Designing a minibinder against ferrous iron transport protein A from Comamonadaceae

Target sequence: MTLDQWPSHVPARVRELARPSSQDLRDLVLRLTEIGFVPGEVVHIMATGLLGREPLAVRLGHTTFALRQREAQLVDVEALDAGVAGPGREWP

Starting binder: SKKKEIAKRLMKKTQKYAKKKAPEYDVSVLIGLENNTVYLFAEKDDKHPSLVLEAPFEIDEKKEKKLEKELKKLADKIIKLAKKYYEKNQ

Structure prediction before any mutation:
Amino acid sequence: MTLDQWPSHVPARVRELARPSSQDLRDLVLRLTEIGFVPGEVVHIMATGLLGREPLAVRLGHTTFALRQREAQLVDVEALDAGVAGPGREWP
Amino acid sequence: SKKKEIAKRLMKKTQKYAKKKAPEYDVSVLIGLENNTVYLFAEKDDKHPSLVLEAPFEIDEKKEKKLEKELKKLADKIIKLAKKYYEKNQ
């Protein structure tokens, strides 16, 4: 599932970035990688904008980024492991 | 919900205000209702990183006009920061 379709306030783990089909998409994927959207990173959607849920305020570590839908759809994510029961898991 | 509708109005009004004040930047205003936080982003172009301003922000159904004024002050602040940042990096 891509990040642009992920529910707000549900933690997600980056699984992979999309294989770009154009030079513009290659530049976006490289930029996302450079700022830290890499496999294994945990992200949260903190807020969404007016138009079709964009931009997304995405928390990665201690930094919040604005992603447009064209950027967020390049980030494939998965649920955090639901098999670990932890009381008091804090929601940032 | 009523808070969600108020948030949409405030975001729209504040983005319109920012566009009139500084048309050279794309300013986005995002209100997180579940975390009572507002995020303002200012972007000049896709060659420069966007700036972010985060502040506590709680929707009060009875204080929409006060909240609108507060957001306009935050918009002024991020516009000032954007001018300072992008002028140094030209």
């Amino acid at each position: 599932m891509t990040l642009d379709q992920w529910p707000s306030h549900v933690p997600a783990r980056v699984r992979e970035l999309a294989r770009p089909s154009s030079q513009d998409l290659r530049d976006l994927v490289l930029r996302l990688t450079e700022i830290g959207f890499v496999p294994g990173e945990v992200v949260h959607i903190m807020a969404t904008g007016l138009l079709g849920r964009e931009p997304l305020a995405v928390r990665l570590g201690h930094t919040t980024f604005a992603l447009r839908q064209r950027e967020a759809q390049l980030v494939d994510v998965e649920a955090l492991d639901a098999g670990v029961a932890g009381p008091g898991r804090e929601w940032p | 919900s009523k808070k969600k509708e108020i948030a949409k109005r405030l975001m729209k009004k504040t983005q319109k205000y920012a566009k009139k004040k500084a048309p050279e930047y794309d300013v986005s205003v995002l209100i997180g209702l579940e975390n009572n936080t507002v995020y303002l982003f200012a972007e000049k172009d896709d060659k420069h990183p966007s700036l972010v301003l985060e502040a506590p922000f709680e929707i009060d159904e009875k204080k929409e006009k006060k909240l609108e004024k507060e957001l306009k002050k935050l918009a002024d602040k991020i516009i000032k920061l954007a001018k300072k940042y992008y002028e140094k990096n030209q």

Every structure here, and every gain, loss or lack of change, is a computational estimate rather than a measurement.

1. The first design changes the binder's asparagine 35 to valine, in a loop where the asparagine only grazes the target's Met46. Is predicted binding better, worse or the same as for the baseline, the best design so far and for now the starting binder? About the same. Val35 rests against Met46, but this extra nonpolar contact apparently adds little, and Asn35 stays.

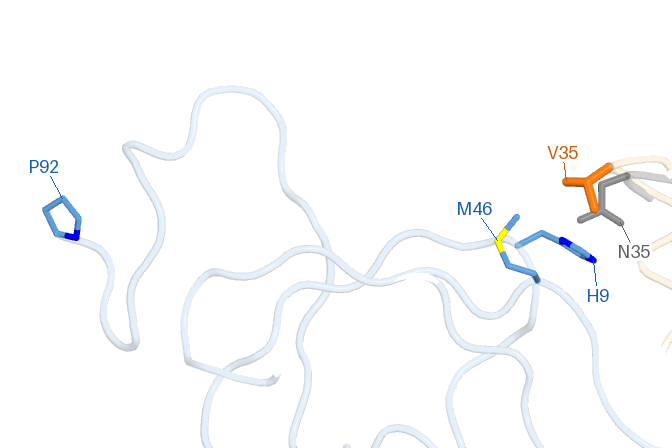
Asparagine 35 to valine beside target His9, Met46 and Pro92, with the old side chain gray, the new one orange and target residues blue. Here and below, any dashes link polar atoms that lie close in one sampled model; the text goes by what most predictions agree on, which may be fewer bonds.

2. The binder's loop residue His48 has no lasting contact with the target. True or false: changing histidine 48 to leucine weakens predicted binding. False, it is predicted to strengthen. Leu48 lies against the target's Arg31, Leu67 and Glu71, and its backbone hydrogen-bonds to Arg31. The binder's Phe41 and Pro49 also gain contacts with target Thr64 and Phe65, respectively. Leucine probably anchors the loop on Leu67 and the nonpolar stems of the charged side chains. This design becomes the baseline.

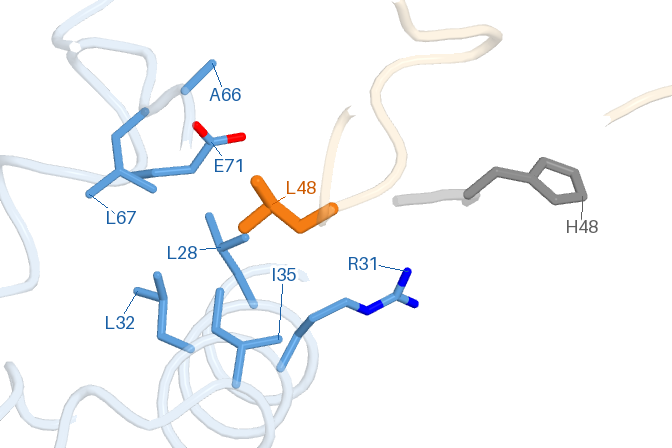
Histidine 48 to leucine near target Arg31, Leu67 and Glu71, with the old binder laid onto the new pose.

3. Leu30, on the binder's first strand, touches the target's Ala47, Thr48, Gly49, Pro55, Leu56 and Ala57. Could you say whether leucine 30 to glutamine is favourable for predicted binding? No, it is strongly unfavourable, and no reliable complex is predicted. Burying a polar amide on this largely nonpolar patch probably costs hydrogen bonds to water that the target cannot replace. Leu30 stays.

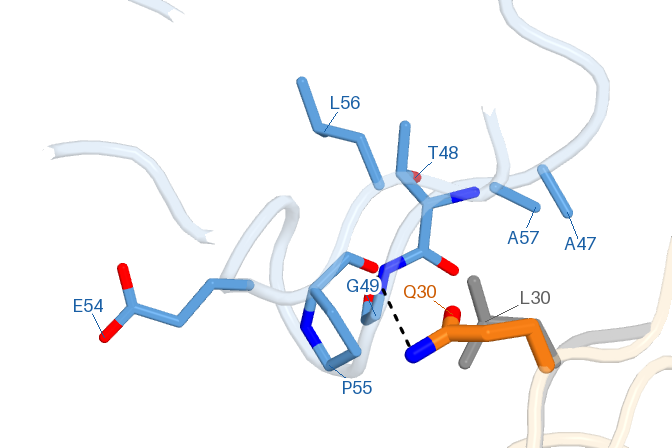
Leucine 30 to glutamine among target Ala47, Thr48, Gly49, Pro55, Leu56 and Ala57.

4. Phe41, on the binder's second strand, covers the target's Ala57, Thr64, Phe65 and Ala66. With phenylalanine 41 to arginine, is predicted binding better, worse or the same? Much worse, with no dependable bound arrangement. A long, charged side chain is probably ill suited to this uncharged surface, so the baseline stands.

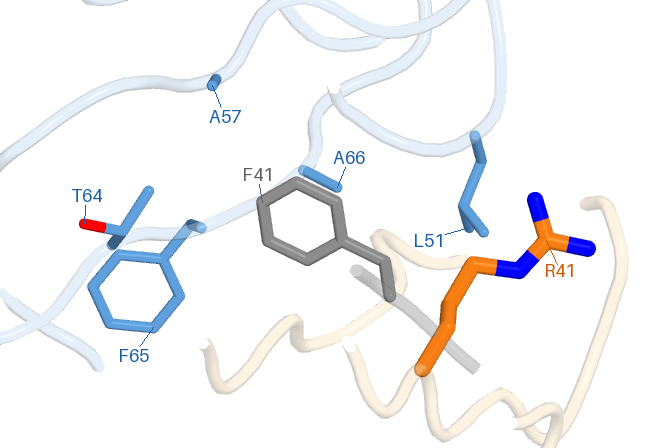
Phenylalanine 41 to arginine near target Ala57, Thr64, Phe65 and Ala66.

5. This design changes three binder loop residues: glutamate 34 to aspartate, glutamate 43 to isoleucine and leucine 48 to lysine. Glu34 hydrogen-bonds to target His9, Glu43 forms a salt bridge with target Arg68, and Leu48 sits against target Arg31, Leu67 and Glu71. True or false: the set weakens predicted binding. True, drastically, and the complex becomes uncertain. Losing a charge pair and placing a charge on a nonpolar anchor are plausible causes, but the effects cannot be separated. None is kept.

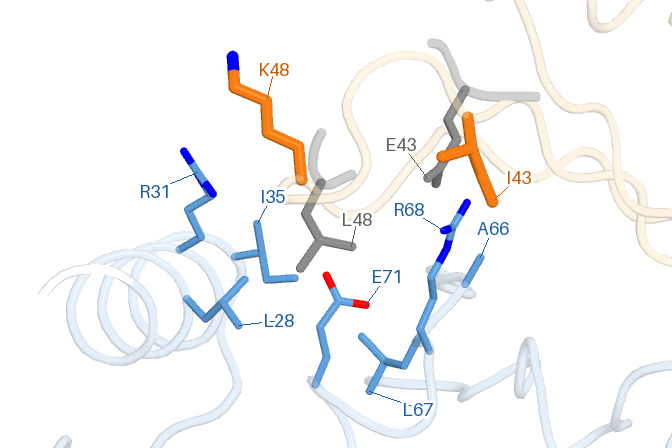
Leucine 48 to lysine and glutamate 43 to isoleucine near target Arg31, Leu67, Arg68 and Glu71.

6. The binder's Leu30 spans the target patch formed by Ala47 to Gly49 and Pro55 to Ala57. Would leucine 30 to methionine be favourable for predicted binding? No, it is unfavourable, though less so than glutamine. Met30 keeps the contacts except the one with Gly49. Staying nonpolar seems to preserve the site, while the flexible, unbranched chain probably fits less snugly. Leucine remains.

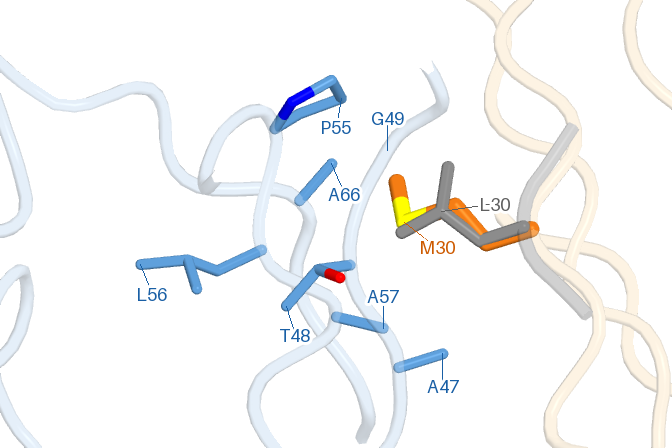
Leucine 30 to methionine among target Ala47, Thr48, Gly49, Pro55, Leu56 and Ala57.

7. Here the binder takes tyrosine 39 to proline, lysine 47 to arginine and glutamate 54 to aspartate. Tyr39, on the second strand, contacts target Met46, Ala47, Ala57 and Thr64, while Lys47, in a loop, brushes target Arg31. Glu54, on the third strand, pairs with target Arg59 and hydrogen-bonds to Thr64. Is predicted binding better, worse or the same? Far worse, with no trustworthy placement on the target. Proline removes a broad ring and may disrupt the strand, and aspartate has less reach, but no single substitution can be blamed. All are dropped.

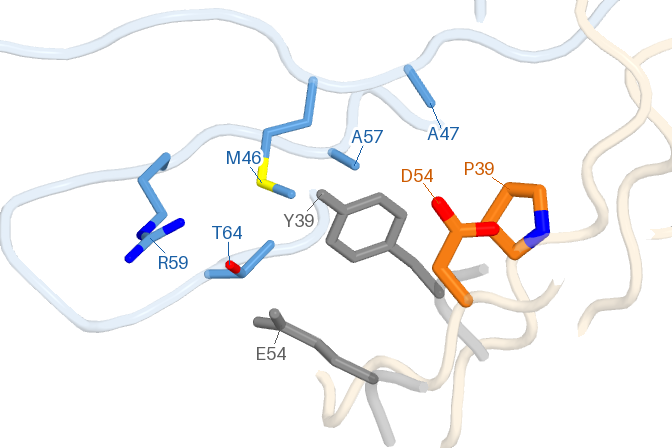
Tyrosine 39 to proline and glutamate 54 to aspartate near target Met46, Ala47, Ala57, Arg59 and Thr64.

8. Met11, in the binder's first helix, leans on the target's Leu50. True or false: methionine 11 to glutamate weakens predicted binding. True. Glu11 hardly reaches Leu50. The binder's Leu30 also loses target Gly49 and Leu56, and its Leu48 loses the backbone hydrogen bond to Arg31. In this baseline, the weaker helix contact may let the whole binder shift. Met11 is retained.

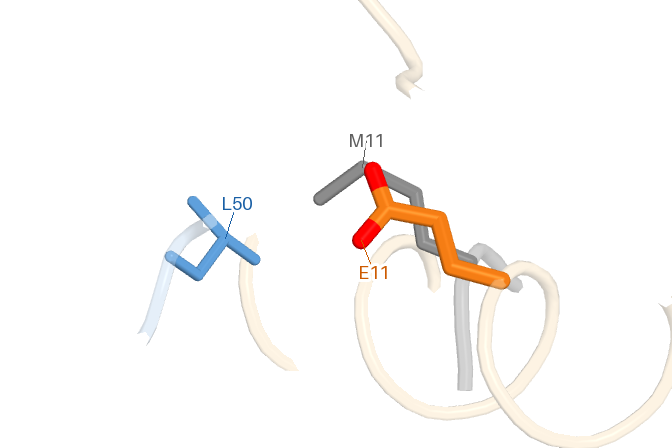
Methionine 11 to glutamate beside target Leu50.

9. Consider leucine 30 to tyrosine, at the binder position that nestles between the target's Ala47 and Pro55. Is this favourable for predicted binding? No, it is heavily unfavourable, and no convincing complex emerges. The rigid ring and its hydroxyl are probably too bulky here. Together with glutamine and methionine, this suggests that the patch selects for shape as well as nonpolar character. The baseline is unchanged.

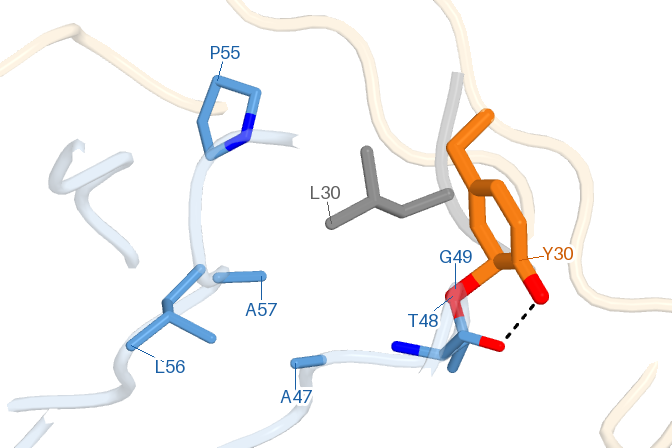
Leucine 30 to tyrosine among target Ala47, Thr48, Gly49, Pro55, Leu56 and Ala57.

10. Gly32, on the binder's first strand, makes only glancing contact with target Met46 and Ala47. Does glycine 32 to aspartate make predicted binding better, worse or the same? Better. Asp32 hydrogen-bonds to target His9 and rests against Met46, although the binder's Glu54 loses its hydrogen bond to Thr64. The short carboxylate side chain seems to fill a vacant space and find a polar partner there. This design is the new baseline.

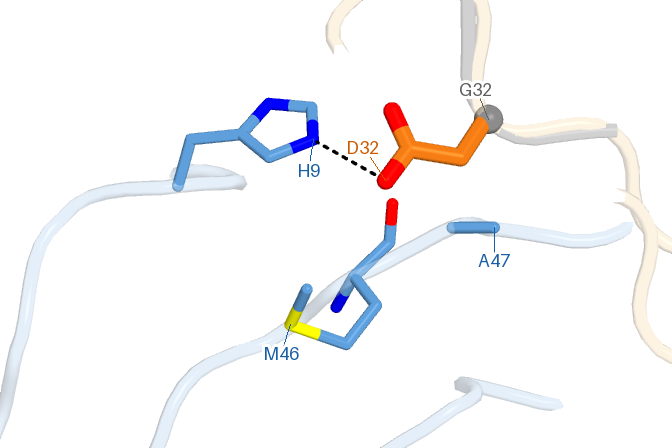
Glycine 32 to aspartate near target His9, Met46 and Ala47.

11. The binder's Phe41 lies across target Ala57, Thr64, Phe65 and Ala66. True or false: phenylalanine 41 to leucine weakens predicted binding. True. Leu41 touches only Pro55 and Ala66 on the target. The binder's Leu48 also loses Leu67, and its Pro49 loses Phe65. In this baseline, the ring may help seat the neighbouring loop, so Phe41 stays.

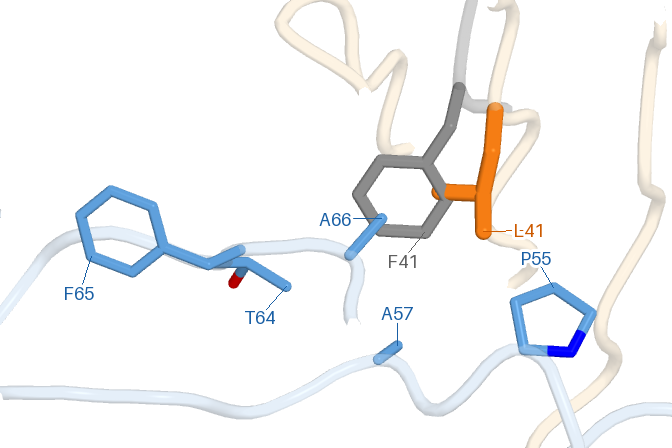
Phenylalanine 41 to leucine near target Pro55, Ala57, Thr64, Phe65 and Ala66.

12. Lys8, in the binder's first helix, rests on target Leu50. Could you say whether lysine 8 to arginine is favourable for predicted binding? It is roughly neutral. Arg8 keeps the contact, presumably because both residues offer a long nonpolar stem. A new hydrogen bond between binder Tyr39 and target Arg59 brings no clear benefit, and Lys8 remains.

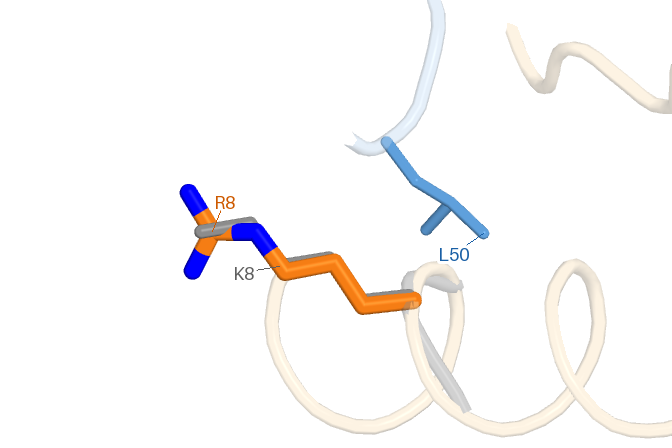
Lysine 8 to arginine beside target Leu50.

13. The binder's loop residue Asp26 forms a salt bridge with target Arg68. With aspartate 26 to serine, is predicted binding better, worse or the same? About the same. Ser26 has no persistent target contact, while binder Pro49 picks up target Ile35. The bridge may be dispensable because the binder's Glu43 also pairs with Arg68. The baseline keeps Asp26.

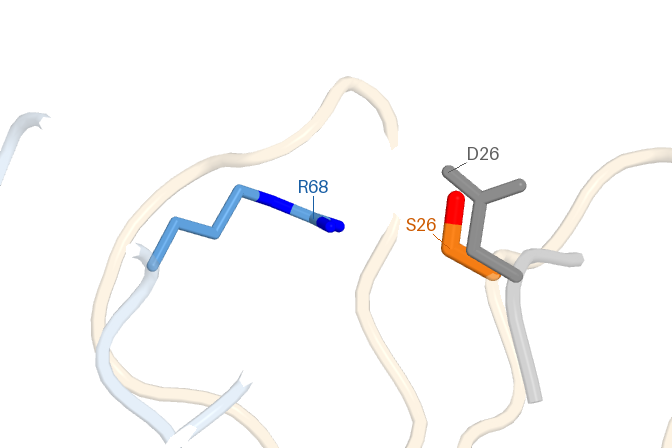
Aspartate 26 to serine beside target Arg68.

14. This design combines lysine 8 to tyrosine, leucine 30 to tyrosine and glutamate 34 to glutamine. The original binder residues contact, respectively, the target's Leu50, its patch around Ala47 and Pro55, and its His9. True or false: the combination weakens predicted binding. True, severely, leaving no credible bound structure. Tyr30 alone had a similar effect and could account for this, so little is learned about the other two. None is carried forward.

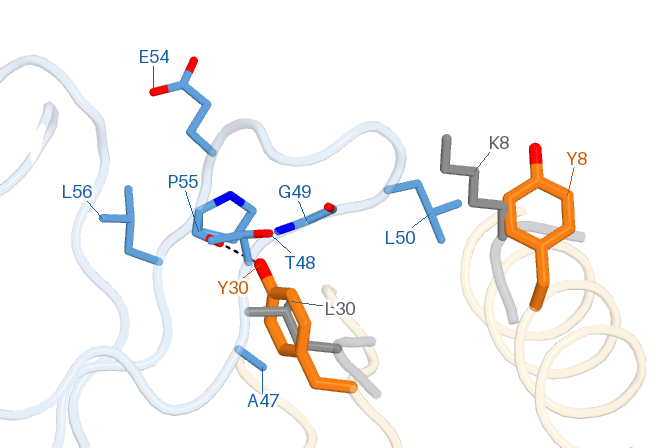
Leucine 30 to tyrosine and lysine 8 to tyrosine near target Ala47, Gly49, Leu50 and Pro55.

15. The binder's Asp32 hydrogen-bonds to target His9 and touches Met46. Is aspartate 32 to threonine favourable for predicted binding? No, it is very unfavourable. Thr32 contacts Ala47 instead and gives up both interactions. Since glycine was tolerated here, the lost hydrogen bond may not be the whole explanation: threonine's branch close to the backbone could also fit poorly. Asp32 stays.

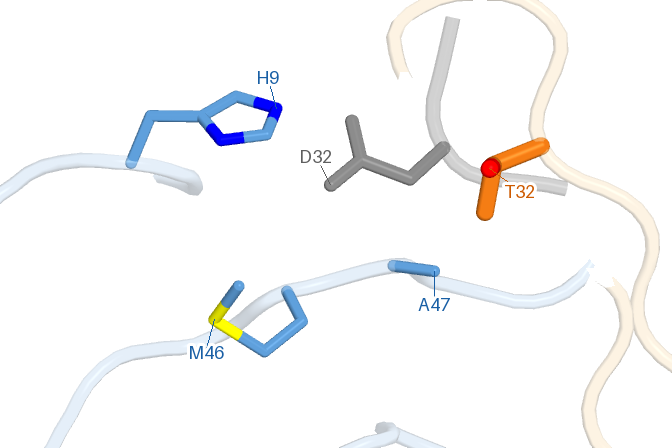
Aspartate 32 to threonine near target His9, Met46 and Ala47.

16. In the current baseline, the binder's loop residue Lys47 makes no consistent target contact. Does lysine 47 to glutamine leave predicted binding better, worse or the same? Much the same. Gln47 also stays clear of the target, which suggests that this side chain mostly faces water. The substitution is not adopted.

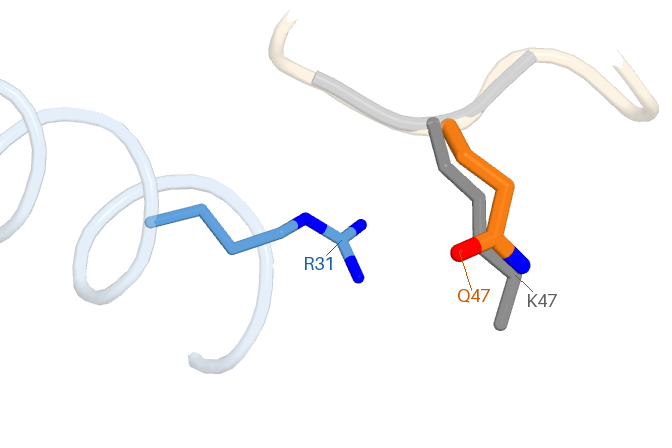
Lysine 47 to glutamine near target Arg31.

17. Ser50, in a binder loop, just skims target Ala66. True or false: serine 50 to arginine weakens predicted binding. False, stronger binding is predicted. Arg50 lies against Ala66, hydrogen-bonds to its backbone and forms a salt bridge with target Glu71. These gains apparently outweigh the nearby positive charge of target Arg68. The binder's Glu54 regains its hydrogen bond to Thr64, while its Phe41 trades Thr64 and Phe65 for Pro55. This becomes the baseline.

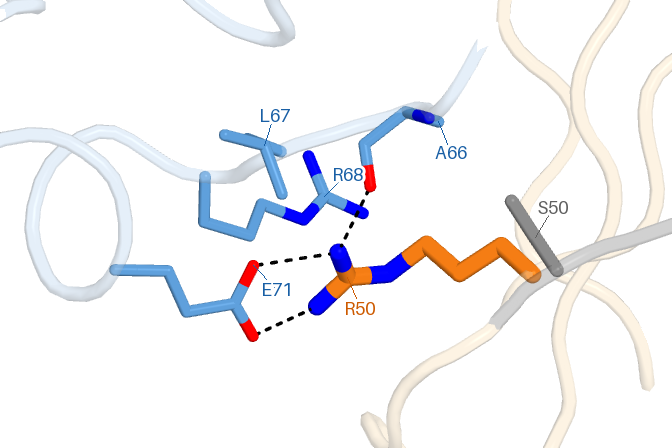
Serine 50 to arginine near target Ala66, Leu67, Arg68 and Glu71.

18. Now the binder takes methionine 11 to glutamate, phenylalanine 41 to valine and glutamate 43 to aspartate. Met11 touches target Leu50, Phe41 touches target Pro55, Ala57 and Ala66, and Glu43 pairs with target Arg68. Is the set favourable for predicted binding? Yes, and all three are kept. Glu11 still rests on Leu50 and Asp43 preserves the salt bridge, but Val41 touches only Ala66, and binder Leu30 loses Leu56 and Ala57. These contacts do not explain the gain, and no one substitution can be credited. Glu11 alone and a smaller residue at 41 both hurt earlier, so context seems to matter; perhaps Arg50 makes the ring less necessary.

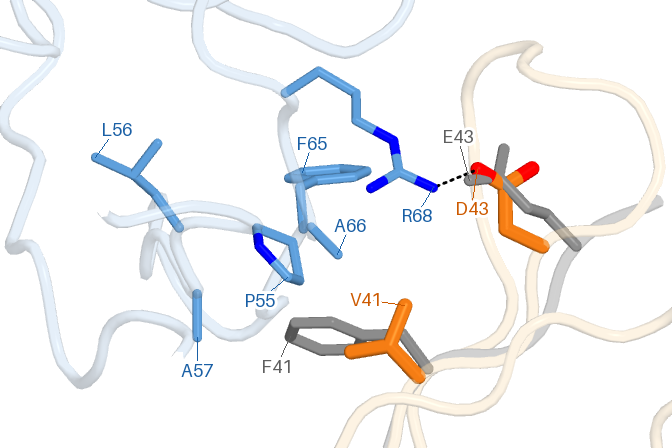
Phenylalanine 41 to valine and glutamate 43 to aspartate near target Pro55, Ala57, Ala66 and Arg68.

That design is the best overall, carrying Glu11, Asp32, Val41, Asp43, Leu48 and Arg50. Its interface is modelled with confidence, and it is predicted to bind far better than the starting binder.

Final binder: SKKKEIAKRLEKKTQKYAKKKAPEYDVSVLIDLENNTVYLVADKDDKLPRLVLEAPFEIDEKKEKKLEKELKKLADKIIKLAKKYYEKNQ

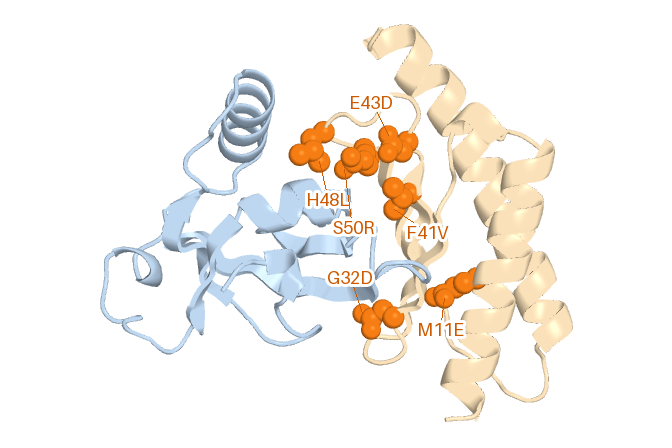
The final complex, with the target pale blue, the binder pale orange and side chains that differ from the start shown as orange spheres.

For this target, the predictions favour nonpolar anchors with well-placed polar partners around them. Binder position 30 prefers leucine against the target's Ala47 to Gly49 and Pro55, and leucine at 48 suits the surface around target Leu67. Aspartate at binder position 32 reaches target His9, while arginine at 50 engages the target's Ala66 backbone and Glu71. The best design also keeps Tyr39 over target Met46 and Ala57, acidic residues facing target Arg59 and Arg68, and long helix side chains on target Leu50, although the need for these is less directly tested. Binder positions 8, 26, 35 and 47 each tolerate the one substitution tried alone there.

The predictions argue against glutamine, tyrosine or methionine at binder position 30, threonine at 32 and arginine at 41. They favour a nonpolar residue at 41, but its best size, like the choice at 11, appears to depend on the rest of the binder.